Researcher: The target is a putative PIN family toxin from a toxin-antitoxin system of the Terrabacteria group. The site is mostly helical, and the binder is a nanobody.

Target sequence: MRVVVDTNVWISGLIVRESPPGLIVSAVRQRRIEVVGSWQLATELAAVLPRPKLRCYEISAEDIRELLVLVGCDLPDVDVDVELHDPRDAPVVAAAIAGRAEAIVTGDRDLLEDEELRAWLTARGMEVISPAELLKQLSV

Starting nanobody: QVQLVESGGGLVQPGRSLRLSCAASGYTYDILLMAWYRQAPGKQRELVASILITGSTKYADSVKGRFTISRDNGKNTVYLQMNSLKPEDTAVYYCNVDDYDYWGQGTQVTVSS

How do they meet?

Modeller: All structures and binding effects here are computed, so treat them as presumably sensible estimates rather than measurements. Numbering is sequential along each chain, not by an antibody scheme. In the binder's CDR1, L32 sits in a hydrophobic patch of target A46, L49, P50, I64 and L68. In CDR2, S50, L52, S56 and K58 surround target W39, with S50 hydrogen bonding to it and K58 forming a salt bridge to target D74. CDR3 reaches target T43 and P50.

Researcher: What happens with the binder swaps L33I and D99R?

Modeller: Predicted affinity is far lower. Originally L33 touches target T43 and A46, and D99 also meets T43. The mutant cannot be placed reliably, so its contacts offer no explanation.

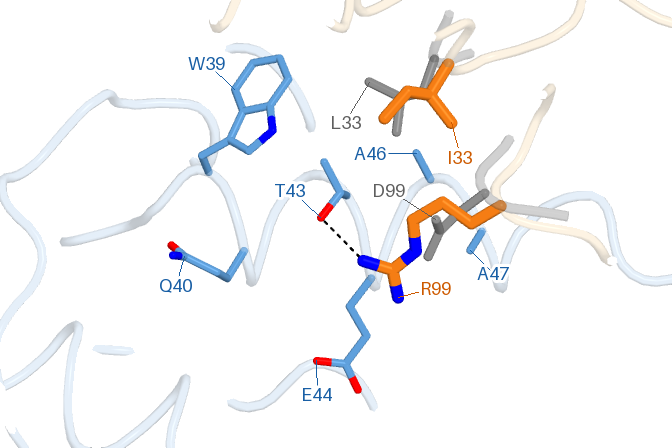
L33I and D99R near target T43 and A46, with old side chains gray, new ones orange and target residues blue. Throughout, dashed lines are the polar contacts of just the one model drawn; only those that persist from model to model count as bonds in the text.

Researcher: And Y29G with L33M, again from the start?

Modeller: Computed binding goes up, making this the best design so far. Glycine gives up the tyrosine's contacts with target P50 and R55. Methionine keeps target T43 and trades A46 for W39, while binder L52 gains target A42. Its flexible chain may fit the tryptophan well, though neither swap is tested alone.

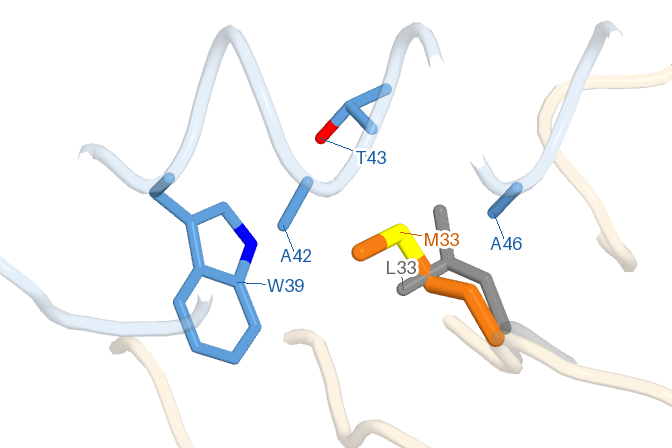
L33M beside target W39, A42, T43 and A46.

Researcher: What does adding I51L and S56G do?

Modeller: That mutant is predicted to bind much more weakly. Position 51 only grazes target W39 either way, but glycine loses most of the serine's contact with that ring. Binder K58 also loses packing against target D74. New contacts, from K58 to target D77 by salt bridge and D98 to target P50, apparently don't compensate.

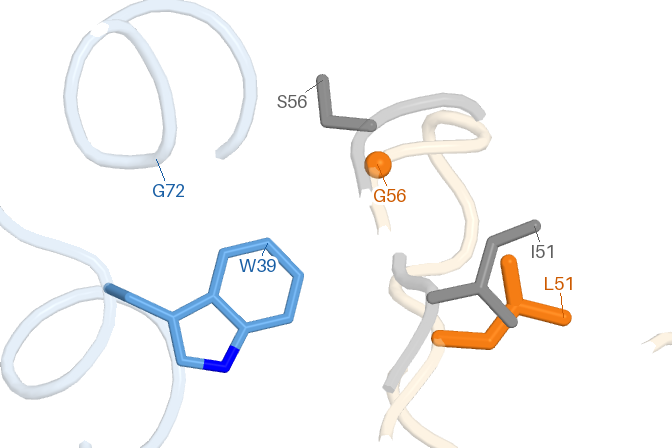
S56G and I51L with target W39 and G72.

Researcher: How about L32I and I53Y?

Modeller: Computed binding drops sharply. Beforehand, L32 fills the hydrophobic patch and I53 lies against target R65; afterwards, no dependable arrangement emerges. Isoleucine branches nearer the backbone and may fit the patch poorly, but the tyrosine could equally be responsible.

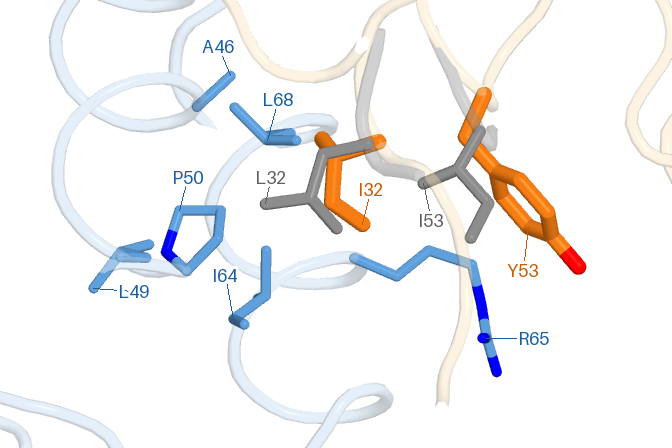
L32I and I53Y among target A46, L49, I64, R65 and L68.

Researcher: What about L52F with S56W?

Modeller: Predicted affinity falls a long way. Both original residues touch target W39, and L52 also reaches A42. Two large rings might crowd that space, although the mutant's placement is too uncertain to tell.

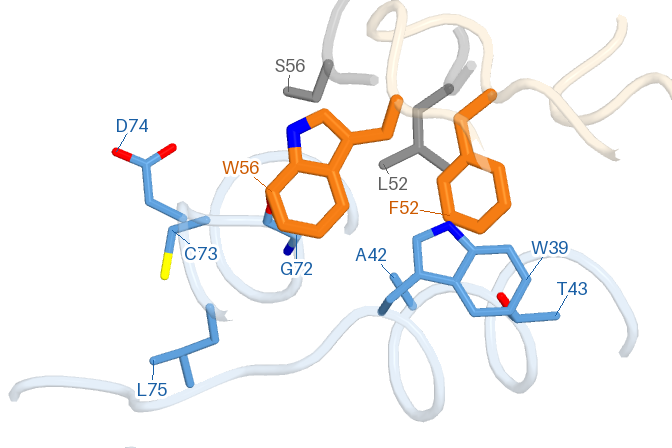
L52F and S56W around target W39, A42 and D74.

Researcher: And D30L, I53R and S56G together?

Modeller: Much weaker binding is predicted. D30 originally skirts target A61 and R65, I53 rests against R65, and S56 against W39. Removing an acid and adding an arginine near target R65 could cause repulsion, but there is no trustworthy complex to check.

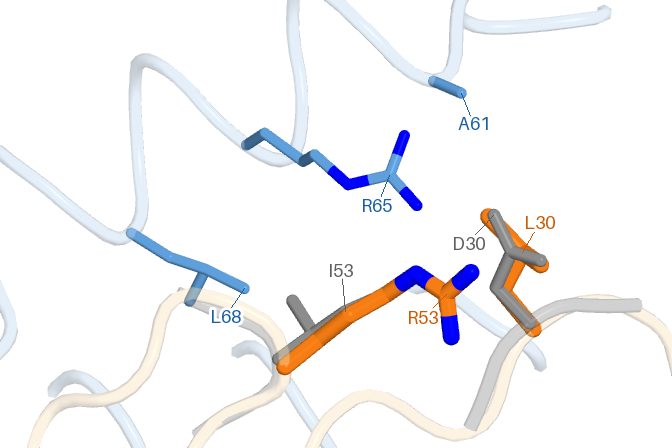
D30L and I53R near target A61, R65 and L68, with the mutant overlaid on the earlier pose.

Researcher: What comes of T28D, D30N and D99F?

Modeller: Computed binding goes far down. T28 only brushes target R55, D30 brushes A61 and R65, and D99 contacts T43. The mutant has no clear docking position, and these modest contacts don't explain the loss.

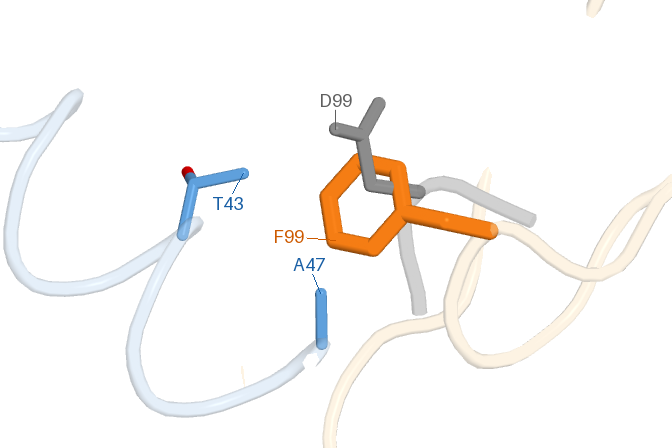
D99F beside target T43 and A47.

Researcher: How do G29Y, T54V and D99N fare?

Modeller: This mutant is predicted to bind more tightly, and all three swaps carry forward. The restored tyrosine meets target P50, and N99 keeps the T43 contact. V54 holds target L68 and V69, as threonine does, and adds R65. Replacing a hydroxyl with a methyl plausibly suits that greasy surface, though the credit can't be divided.

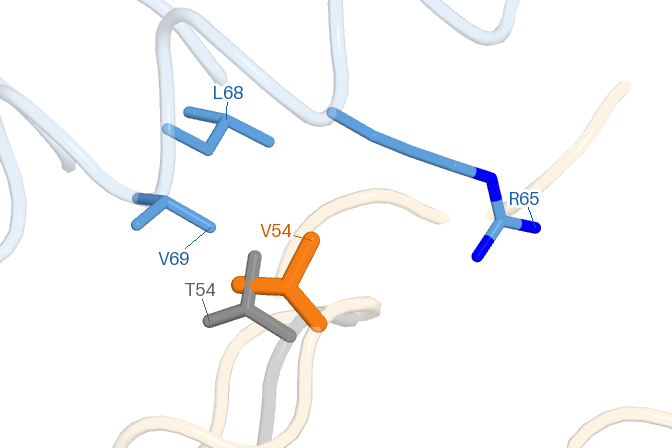
T54V against target R65, L68 and V69.

Researcher: What if that design takes I51L and Y59L?

Modeller: Predicted affinity is much lower. Position 51 stays at the fringe of target W39, and 59 loses a faint contact with D74. Elsewhere, binder M33 loses target W39 and N99 loses T43, suggesting an indirect effect on how the loops sit.

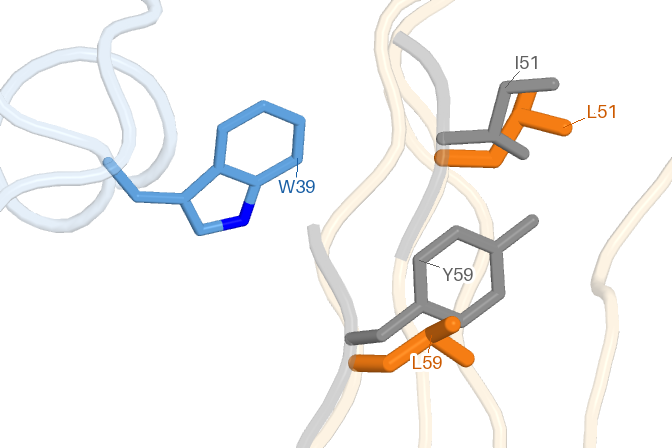
I51L and Y59L with target W39.

Researcher: And Y29E with D98N?

Modeller: Predicted affinity is higher, so this becomes the best design so far. Glutamate keeps the contact with target P50. D98 only skims target A46, A47 and P50, whereas N98 settles against A46. A neutral amide may be easier than a charge to place on that nonpolar surface, but E29 could contribute too.

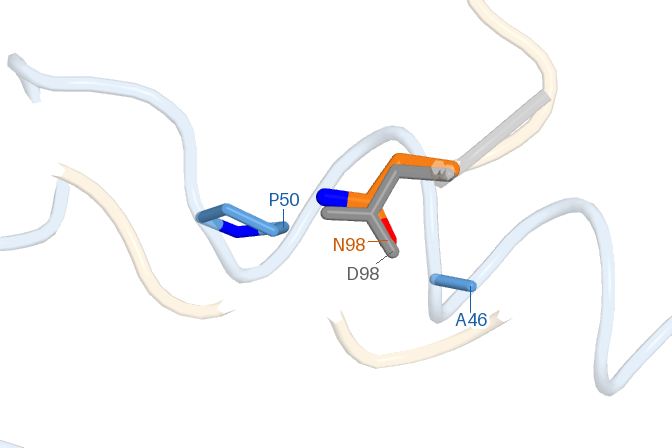
D98N beside target A46 and P50.

Researcher: From there, what do I51V and L52E do?

Modeller: Computed binding falls steeply. I51 is marginal to the interface, but L52 now lies against target W39, A42 and L68. Burying a carboxylate there would probably be costly, though the mutant's own contacts are unresolved.

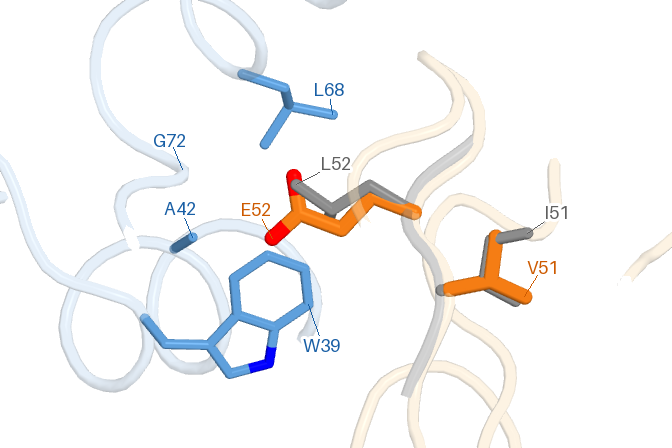
L52E and I51V near target W39, A42 and L68, with the mutant overlaid on the earlier pose.

Researcher: How about D30Y and V54Y?

Modeller: The mutant is expected to bind far more weakly. Y30 reaches target P50, A61 and I64, where aspartate only grazes P50, while Y54 keeps R65 and V69 but loses L68. Binder Y27 gains target R55, and E29 leaves P50 for A61 and a backbone hydrogen bond to R65. Meanwhile binder L32 loses target L49, and S50 its packing against W39. The new contacts seem to come at the core's expense.

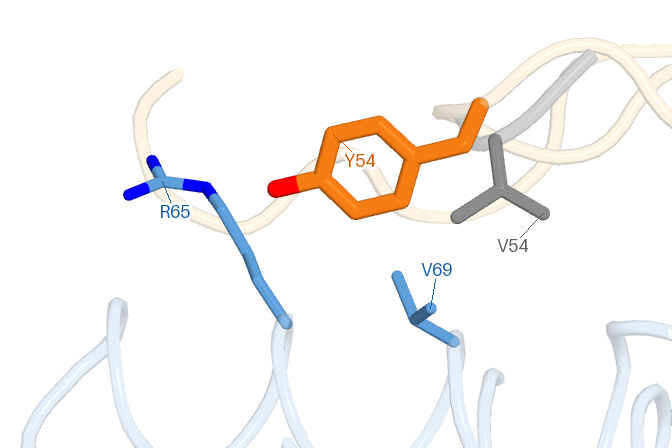
V54Y by target R65 and V69, with the old binder overlaid on the new pose.

Researcher: What about D30N with L32F?

Modeller: Predicted affinity drops heavily. Position 30 still just brushes target P50, and F32 touches the same patch as leucine, but binder L52 loses target L68. The larger ring may wedge the surfaces apart, although D30N can't be excluded.

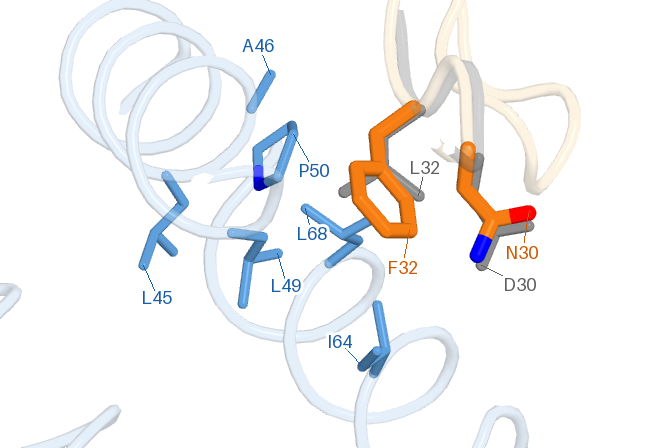
L32F and D30N with target A46, L49, P50, I64 and L68.

Researcher: And E29G, V54T and N98G?

Modeller: Computed binding is much reduced. Position 29 loses target P50, 54 loses R65, and 98 exchanges A46 for a slight touch on A47. Binder L52 and N99 also lose target L68 and T43, respectively. G29 and T54 both appear in an earlier improved mutant, so N98G or the combination may matter.

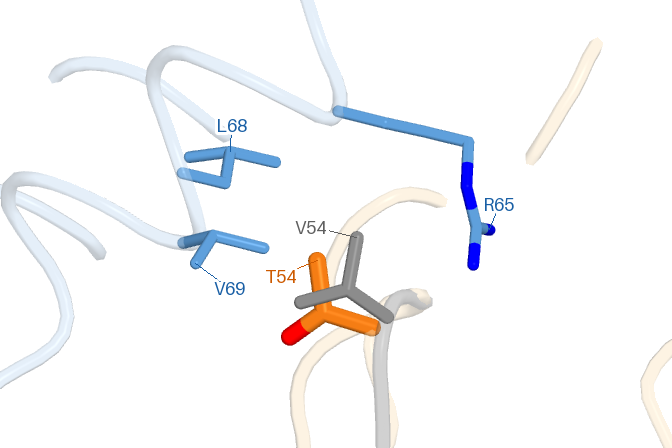
V54T beside target R65, L68 and V69.

Researcher: What happens with I51F and V54L?

Modeller: This one is predicted to bind much more weakly. F51 remains peripheral to target W39. L54 keeps target R65 and V69, but both it and binder L52 lose L68. Binder T28 gains a backbone hydrogen bond to target R55, and Y100 gains A47. Leucine, like tyrosine, may be too large at 54.

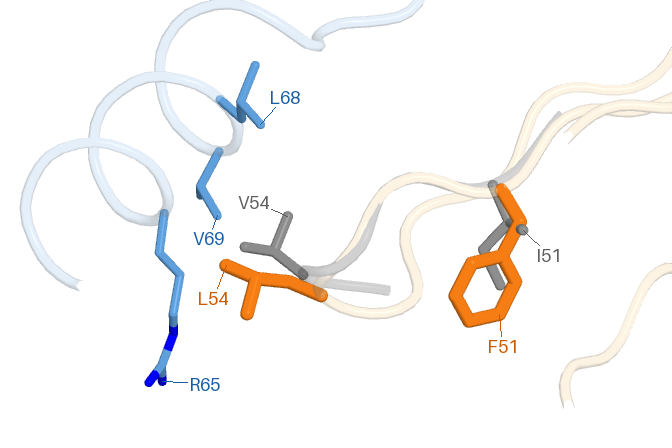
V54L and I51F with target R65, L68 and V69.

Researcher: How do I51A and S56I fare?

Modeller: Predicted affinity is essentially unchanged, and the swaps aren't kept. Alanine, like isoleucine, hardly reaches target W39. I56 retains the serine's W39 contact and adds V69. Both swaps may be neutral, or they may cancel.

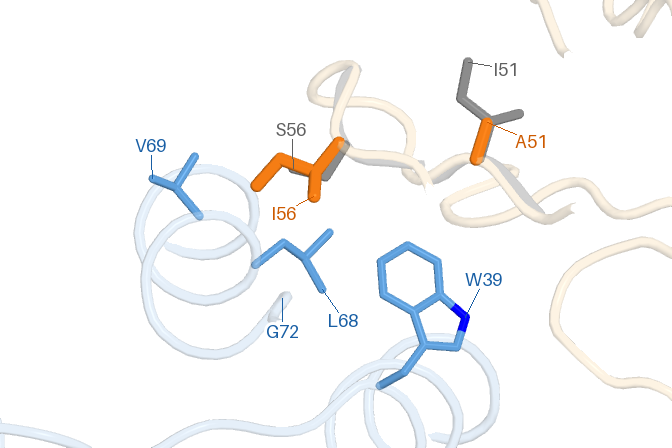
S56I and I51A near target W39 and V69.

Researcher: And S50F with N98W?

Modeller: Computed binding goes down greatly. Phenylalanine cannot make the serine's hydrogen bond to target W39, and tryptophan is far bulkier than the asparagine against A46. Either could disrupt the fit, but the mutant has no reliable placement.

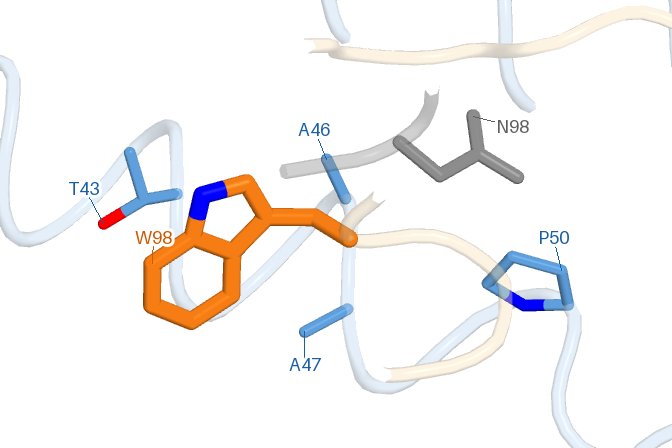
N98W near target T43, A46, A47 and P50.

Researcher: Which design is best overall?

Modeller: The one carrying Y29E, L33M, T54V, D98N and D99N. It is predicted to bind far more tightly than the start, with a confidently modelled interface.

Its sequence: QVQLVESGGGLVQPGRSLRLSCAASGYTEDILMMAWYRQAPGKQRELVASILIVGSTKYADSVKGRFTISRDNGKNTVYLQMNSLKPEDTAVYYCNVNNYDYWGQGTQVTVSS

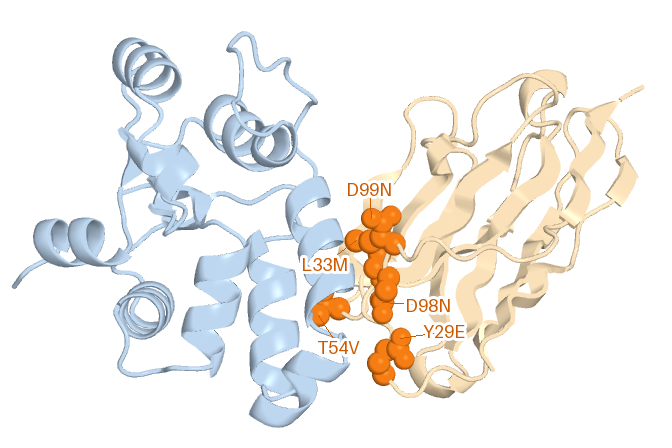
The final complex, with the target pale blue, the binder pale orange and side chains that differ from the start as orange spheres.

Researcher: So what does this target want from a binder?

Modeller: The swaps come in groups, so preferences at single positions are inferences. The predictions favor enclosing target W39 with the binder's flexible M33, hydrogen-bonding S50, aliphatic L52 and a serine or perhaps isoleucine at 56, with K58 pairing to target D74. They favor leucine at binder position 32 for the hydrophobic patch, compact valine at 54 against target R65, L68 and V69, and neutral amides at 98 and 99 against target A46 and T43. Binder position 29 appears tolerant.

They disfavor aromatic bulk at binder positions 32, 50, 52 and 54, an acid at 52, glycine at 56, and extra contacts at the rim that cost contact with target W39 or L68.